Mutations in a minibinder against a DUF4251 domain-containing protein

Target, a DUF4251 domain-containing protein from Hymenobacteraceae: MKFSKLTVGLAMALLPFSNLAAAPGVPAPFRIMEEKPWVLSTFQGLSVSTPAALEKMDFALPAEQKALFHGVESYMGKTDQVIIYGMFMHIKNGAGNVQGSLQGAIQNAVVQLQGTDFQIDFLEQNNQKSTYLATGTFTRGTEKMMVKGYAYSDQKGKIYVLSIFGMDDLKTDNAINRVLTSVKVQ

Starting binder, 64 residues: DSDERRILSIFLLLNFLSALAYAFQDDDGNDDIVEKLKKYYKEVAKKLKKNGDDYEVVKKIFKF

Predicted starting complex, target first:
Amino acid sequence: MKFSKLTVGLAMALLPFSNLAAAPGVPAPFRIMEEKPWVLSTFQGLSVSTPAALEKMDFALPAEQKALFHGVESYMGKTDQVIIYGMFMHIKNGAGNVQGSLQGAIQNAVVQLQGTDFQIDFLEQNNQKSTYLATGTFTRGTEKMMVKGYAYSDQKGKIYVLSIFGMDDLKTDNAINRVLTSVKVQ
Amino acid sequence: DSDERRILSIFLLLNFLSALAYAFQDDDGNDDIVEKLKKYYKEVAKKLKKNGDDYEVVKKIFKF
């Protein structure tokens, strides 16, 4: 019984990560996912590295609500893996509740998705009540979803909110954590 | 398209109004502001619930 031809074909097909890119002239590193370039996204004084550009989303507030703010902005980015929402508000009177803003953005999105078993934890990133992280999970039908968020207040009426949604898996968790660890506010 | 973008805009407005309402909570002077924001939220939400197909578009946006 001869296996020489089968062994050669099997070696090409069964070789693991380092040899899957052993197509003619292409080393294995070219088949190991070369990461697509992430972009630096900026809105107001916040910068963040994201897997897709954030697009500003226009909407009209009635004059009554609009008068409460010096400015409001919202942003969205989407890939096959994550959806990213950005929000900015500049309140005329008072500092606002930064943890509340983050809760409101995330909770409403989960409600609109008809999420069940929603759980969320907040972490104050410093002792000045200016910066919050959120991590949460929910179920949509048979899918387990995750959400993480960041919010920052300058304590002078500016609030920045960032929330990122995806499937509850390790690859998505890594992408979301990379977004969150890149956040900088001036 | 245009239908999907319109529905997405309503969804984002609801998220933003929720964030705004919660931003004013826990301040004694803001109860009136919070109630007006909640009232406007309910008005906007009716536009989304008026057509059951609008929810199917929201689900499609969050498909990975």

The site spans a sheet and its flanking helices and loops. Binder helix 1 lies across the target's M57, F59, Y85 and M87 and along its helix from G100 to Q112. Binder helix 2 meets target P62, E64, Q65 and L68, while helix 3 and the tail reach target I83, L113 and R140. All structures and binding outcomes here are computed, and none is measured. Each mutant is made from and compared with the current lead, initially the starting binder.

Mutant 1. N15Y, in helix 1, is expected to reduce affinity. The asparagine hydrogen-bonds to target N108 and the backbone of A109. Tyrosine gives up these bonds, lies against target Y85, M87 and A105, and bonds to S163. The ring's new contacts apparently do not make up for a small polar group matched to the target helix.

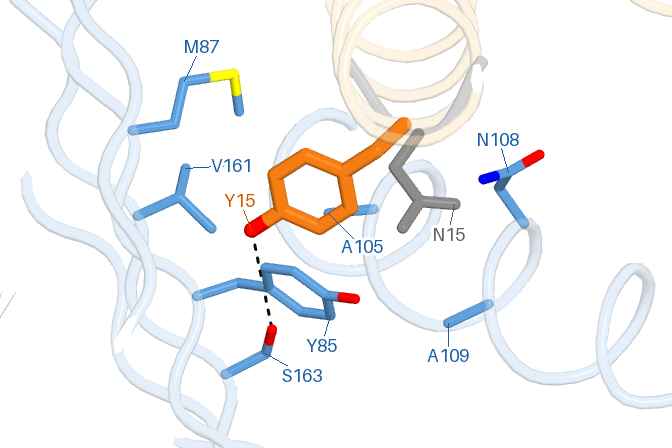
N15Y beside target Y85, M87, N108 and A109, with the old side chain in gray, the new one in orange and target residues in blue. Dashes in these pictures mark polar contacts in a single prediction; some don't hold up in repeat predictions, and the text doesn't count them.

Mutant 2. With F16W in helix 1 and D26P in the following loop, predicted affinity falls sharply. Tryptophan touches the same target residues as phenylalanine: F59, V72 and M87. Proline loses the aspartate's hydrogen bond to target N97, and binder K36 and F62 lose packing with target E64 and Y85, respectively. Crowding by the larger ring or a stiffened loop could be responsible, but the effects cannot be separated.

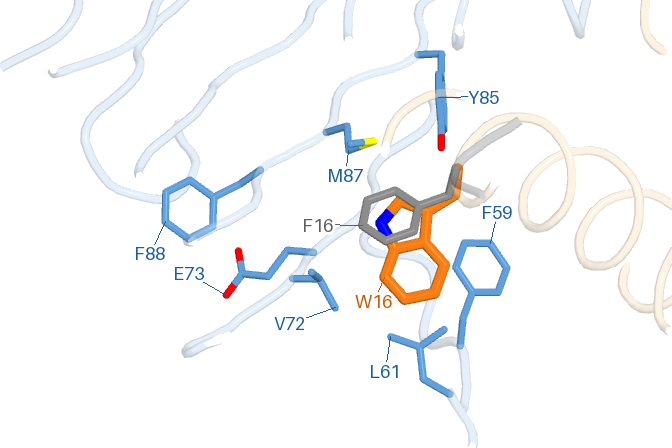
F16W among target F59, L61, V72 and M87.

Mutant 3. Y22K, in helix 1, leaves predicted affinity about the same. Lysine still covers target G100 and G104, but loses the tyrosine's contact with Q103 and hydrogen bond to Q107. Binder K63 gains a backbone bond to target K78. Glycines leave a flat patch on the target helix, which the hydrocarbon stem of lysine may cover about as well as a ring. The mutation is not kept.

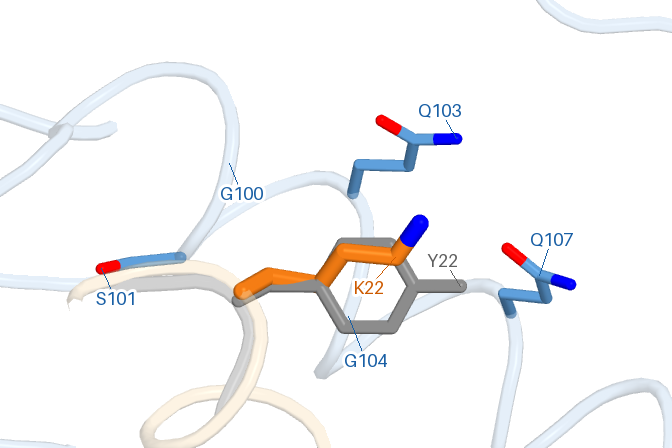
Y22K over target G100, Q103, G104 and Q107.

Mutant 4. K63M, in the tail, makes no clear difference to the calculation and is set aside. Lysine only grazes target K78 and R140, and methionine similarly skims R140 and E143. With so little engagement, the charge of this side chain seems to matter little.

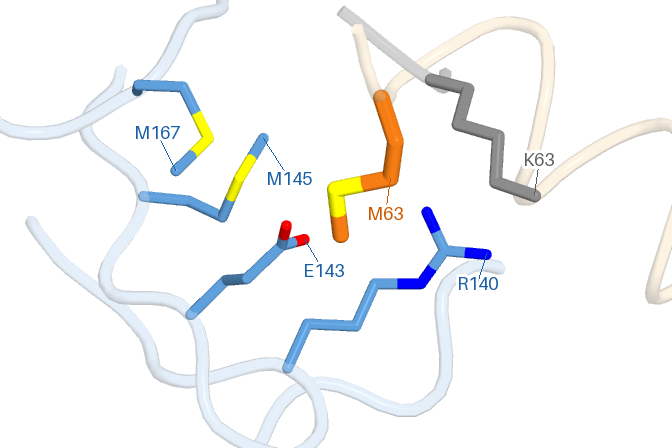
K63M near target R140 and E143.

Mutant 5. A19R, in helix 1, is strongly disfavored by the calculation. Alanine sits against target S101 and A105, where the two helices approach closely. With arginine, the binder can no longer be placed reliably, so its new contacts are unknown. A long, charged side chain probably has no room here.

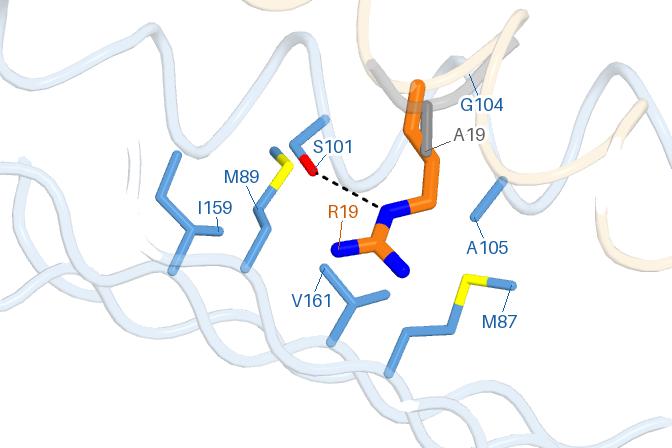
A19R with target M87, S101, G104 and A105.

Mutant 6. Y55N, in helix 3, comes out level with the current lead and is not adopted. The tyrosine rests on target Q112, whereas asparagine only brushes Q114. Binder V58 picks up target L113, and binder F16 picks up target F88. The ring appears dispensable, though these gains may offset its loss.

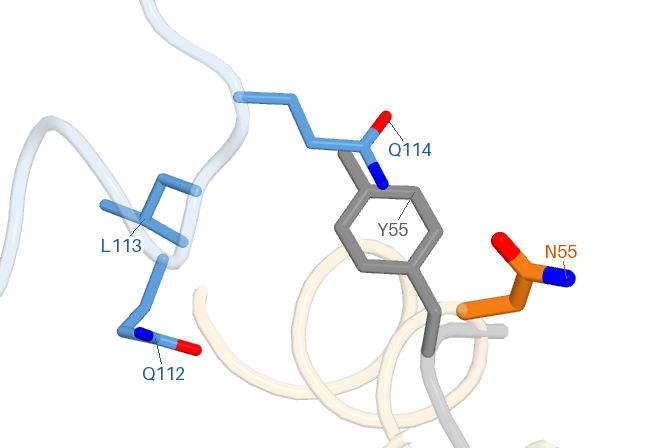
Y55N beside target Q112, L113 and Q114.

Mutant 7. A23H, near the end of helix 1, is expected to enhance affinity. Alanine offers only a backbone hydrogen bond to target N97. Histidine keeps it, fits against target I91, G96 and I159, and adds hydrogen bonds to S101 and the N97 backbone. Binder F16 and A19 gain target M89 and M87, respectively, while binder N15 loses target A109 and binder F24 loses target F69. A flat ring with polar nitrogens plausibly suits this partly hydrophobic, partly polar recess. A23H enters the current lead.

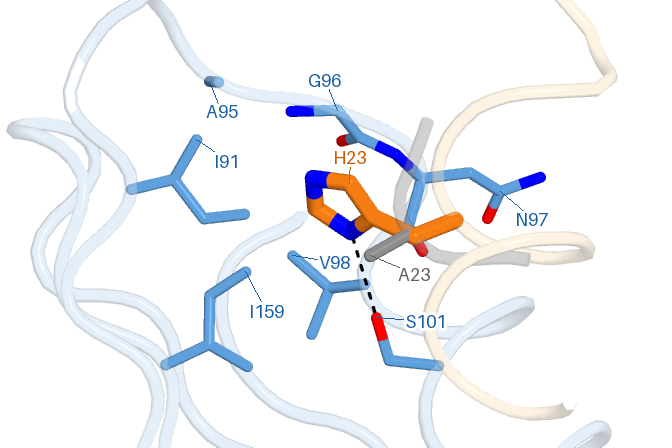
A23H among target I91, G96, N97, S101 and I159.

Mutant 8. L14P, in the middle of helix 1, comes out behind in the prediction. Leucine lies at the fringe of target N108 and Q112. Proline sits closer to Q112, and binder R5 and S9 gain contacts along the target loop from E55 to D58. However, binder Y41 loses its hydrogen bonds to target N108 and Q112, and binder H23 loses one to the target's N97 backbone. Proline lacks the amide hydrogen a helix needs, so it may distort the main binding element.

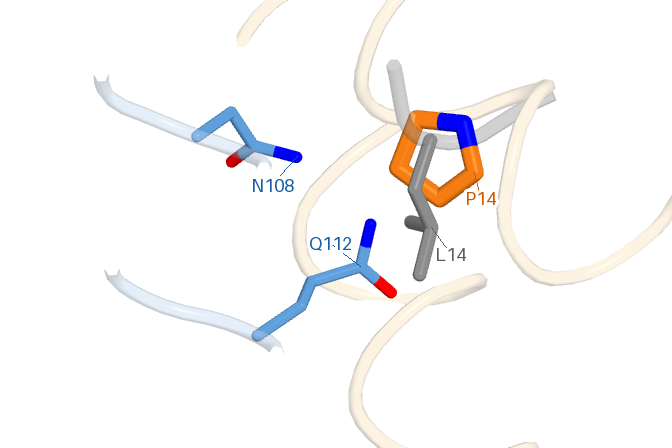
L14P next to target N108 and Q112.

Mutant 9. Predicted affinity falls with N15L. In the current lead, this helix 1 asparagine rests against target N108. Leucine instead contacts target Y85, M87 and A105, as tyrosine did. Binder H23 and I61 also lose bonds to the backbone of target N97 and to target K78, respectively. Both replacements trade N108 for the same patch, suggesting that hydrophobic bulk here is a poor exchange for the small amide.

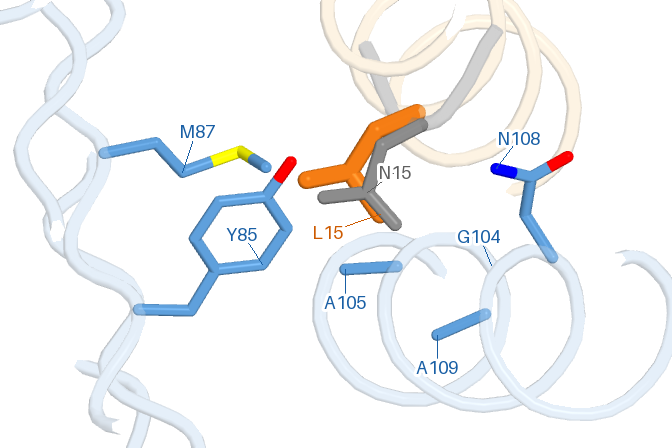
N15L with target Y85, M87, A105 and N108.

Mutant 10. F16H, in helix 1, has little effect on predicted affinity and is not retained. Phenylalanine now touches target F59, L61, F69, V72, M87 and M89. Histidine keeps F59, V72 and M87 and adds a hydrogen bond to S74, while binder H23 loses a bond to the target's N97 backbone. The serine may give the polar ring a partner in an otherwise hydrophobic pocket.

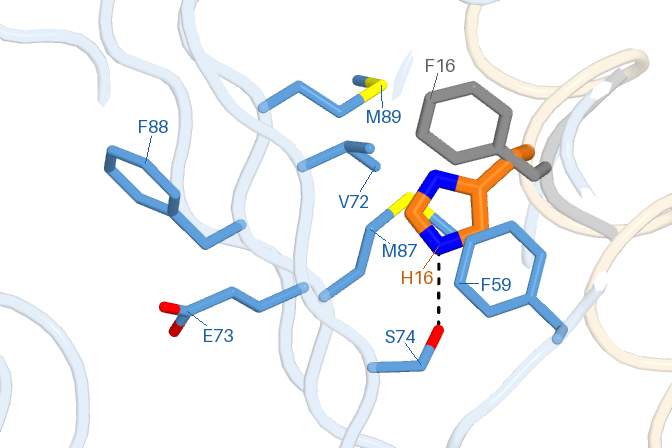
F16H among target F59, V72, S74 and M87.

Mutant 11. F11L in helix 1 and Y40H in helix 2 together come out ahead in the prediction. Leucine keeps the phenylalanine's contact with target Q112 but not A109. Histidine stays against target P62, like the tyrosine, and also touches and hydrogen-bonds to Q65. Binder R5, S9 and L37 gain contacts with target M57, D58 and Q65, respectively, while binder V58 and F62 lose some packing. The bond to the glutamine is a plausible contributor, but neither mutation is tested alone. Both are carried forward.

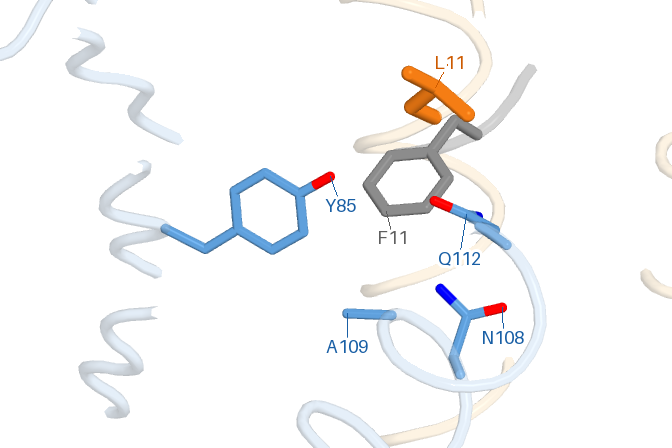
F11L beside target Y85, A109 and Q112.

Mutant 12. The pair E4L, early in helix 1, and D26V, in the loop after it, is expected to reduce affinity. Neither residue at position 4 engages the target steadily. Valine lies against target G96 and N97 but cannot make the aspartate's hydrogen bond to N97. That bond also disappears with D26P, which hints that it matters, though each change is accompanied by another mutation.

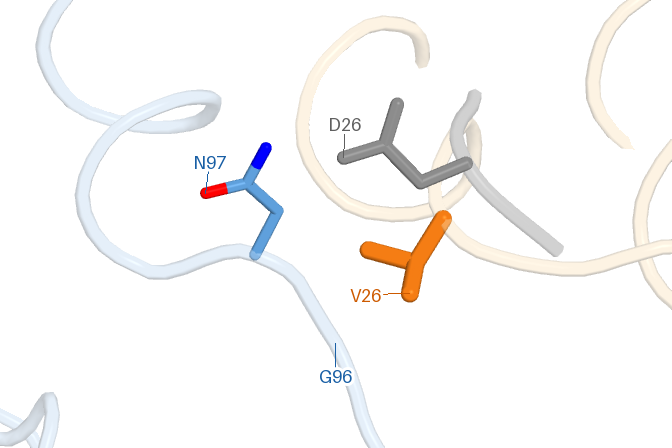
D26V next to target G96 and N97.

Mutant 13. F16V, in helix 1, is neither favored nor disfavored by the calculation. Valine retains target F59, V72 and M87 but no longer reaches L61, F69 or M89. Binder L13, N15 and L20 gain contacts with target L61, M87 and I91, respectively, perhaps compensating for the smaller side chain. As with histidine, the full phenyl ring seems unnecessary. The current lead keeps F16.

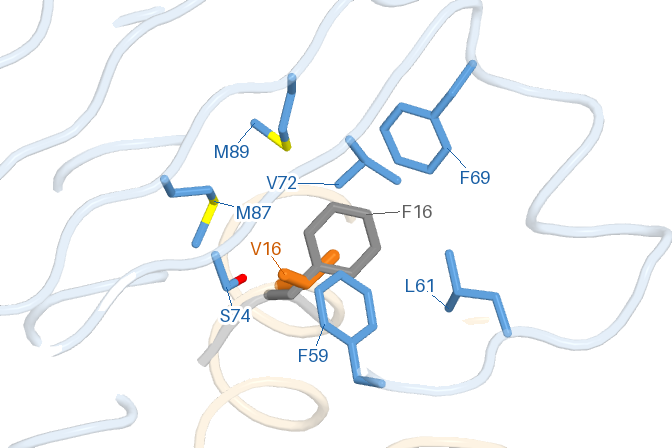
F16V among target F59, L61, F69, V72, M87 and M89.

Mutant 14. With F64H, at the end of the tail, predicted affinity is essentially unchanged. Phenylalanine nestles among target Q81, V82, I83, M145, F165 and G166, whereas histidine only skirts D80 and Q81. Binder Y55 and F62 also lose contacts, while binder R5 and L11 gain hydrogen bonds to target K56 and Q112, respectively. The contacts do not readily explain why leaving this pocket costs so little. F64 stays.

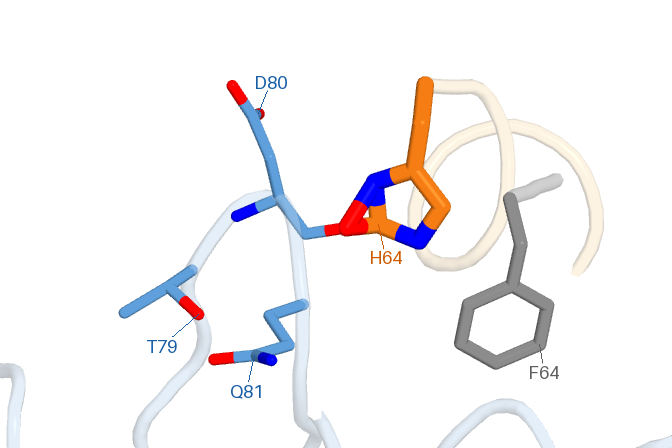
F64H near target T79, D80 and Q81, with the old binder laid onto the new pose.

Mutant 15. F62L, at the end of helix 3, is favored by the calculation. Leucine preserves the phenylalanine's contacts with target I83, Q112 and L113 and its backbone bond to R140, but drops Y85. Binder L11 gains a backbone bond to target Q112. A smaller, branched side chain may sit more comfortably between the target's isoleucine and leucine, although the contacts alone give little reason for the gain. F62L joins the current lead.

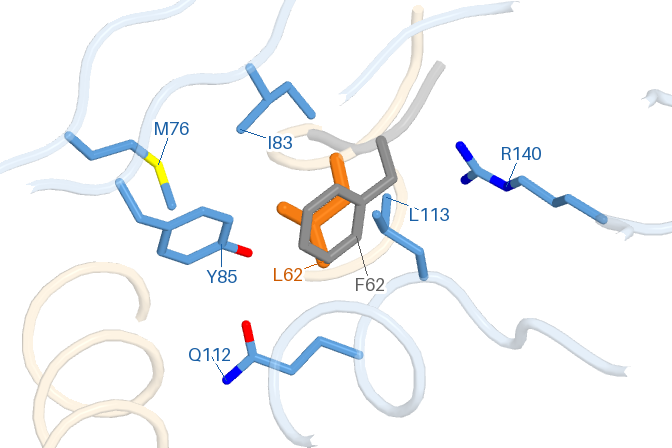
F62L among target I83, Y85, Q112, L113 and R140.

Mutant 16. Combining L8M and L12F, both in helix 1, lowers predicted affinity. Methionine keeps the leucine's contact with target M57 but loses M76. At position 12, phenylalanine retains target M57, F59, S74, M76 and Y85 but loses Y75. Binder R5 loses its salt bridge to target E55 and its contact with M57, and binder F64 loses target Q81. The replacements may fit the sheet less closely and displace the start of the helix, but their shares of the loss are unknown.

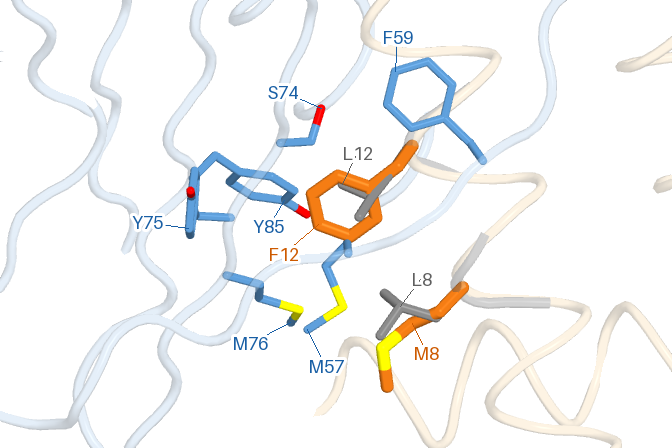
L12F and L8M with target M57, F59, M76 and Y85, the old binder laid onto the new pose.

Mutant 17. N30Y, in the loop before helix 2, and E35K, within that helix, finish about even with the current lead in the prediction. Neither original residue holds a steady target contact. Tyrosine just reaches target N93, lysine stays clear, and binder H23 adds contacts with target A95 and N97. Both positions seem too peripheral to matter much, and neither mutation is kept.

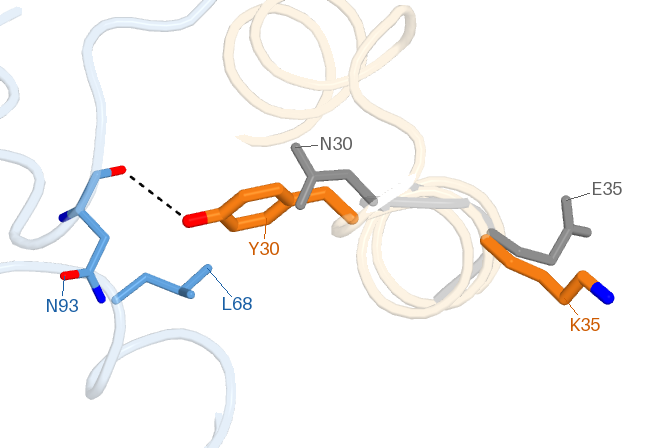
N30Y and E35K with target L68 and N93.

Mutant 18. Predicted affinity drops steeply with the reversion H23A in helix 1. Alanine retains the backbone bond to target N97, but loses the ring's packing with I91, G96 and I159 and its bonds to S101 and the N97 backbone. Binder F16 also loses target L61, F69 and M89, and new contacts from binder L20 and F24 apparently do not compensate. This supports the reading that histidine anchors this end of the helix.

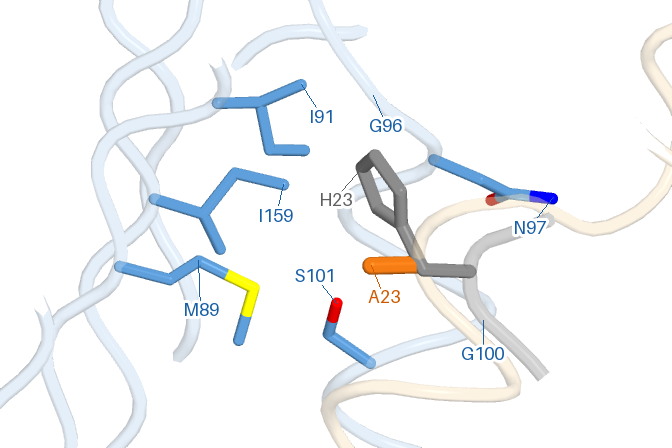
H23A among target I91, G96, N97, S101 and I159.

The best design overall is mutant 15, which carries F11L, A23H, Y40H and F62L. It comes out far ahead of the starting binder in the prediction, and its interface is modelled with confidence.

Final binder: DSDERRILSILLLLNFLSALAYHFQDDDGNDDIVEKLKKHYKEVAKKLKKNGDDYEVVKKILKF

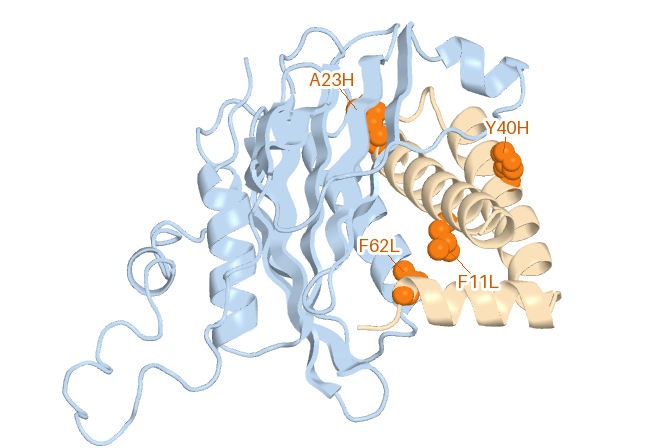
The final complex, with the target in pale blue, the binder in pale orange and the side chains that differ from the start as orange spheres.

Against this target, the predictions favor an unbroken helix 1 with closely fitted side chains. The clearest preference is for histidine at binder position 23, filling the recess by target I91 and I159 and bonding to N97 and S101. They also favor a small residue at 19 against target S101 and A105, asparagine at 15 facing target N108, and leucine over phenylalanine at 62 beside target I83 and L113. Evidence from paired mutations, which is less specific, supports leucines at binder 8 and 12 on the patch around target M57 and M76, leucine at 11 by target Q112, histidine at 40 by target Q65, and aspartate at 26 by target N97.

Binder position 16 occupies the pocket formed by target F59, V72 and M87, yet accepts phenylalanine, histidine or valine. Positions 22, 30, 35, 55, 63 and 64 tolerate the replacements tried. The calculations disfavor arginine at 19, tyrosine or leucine at 15, proline at 14 and alanine at 23, as well as the pairs F16W with D26P, E4L with D26V, and L8M with L12F.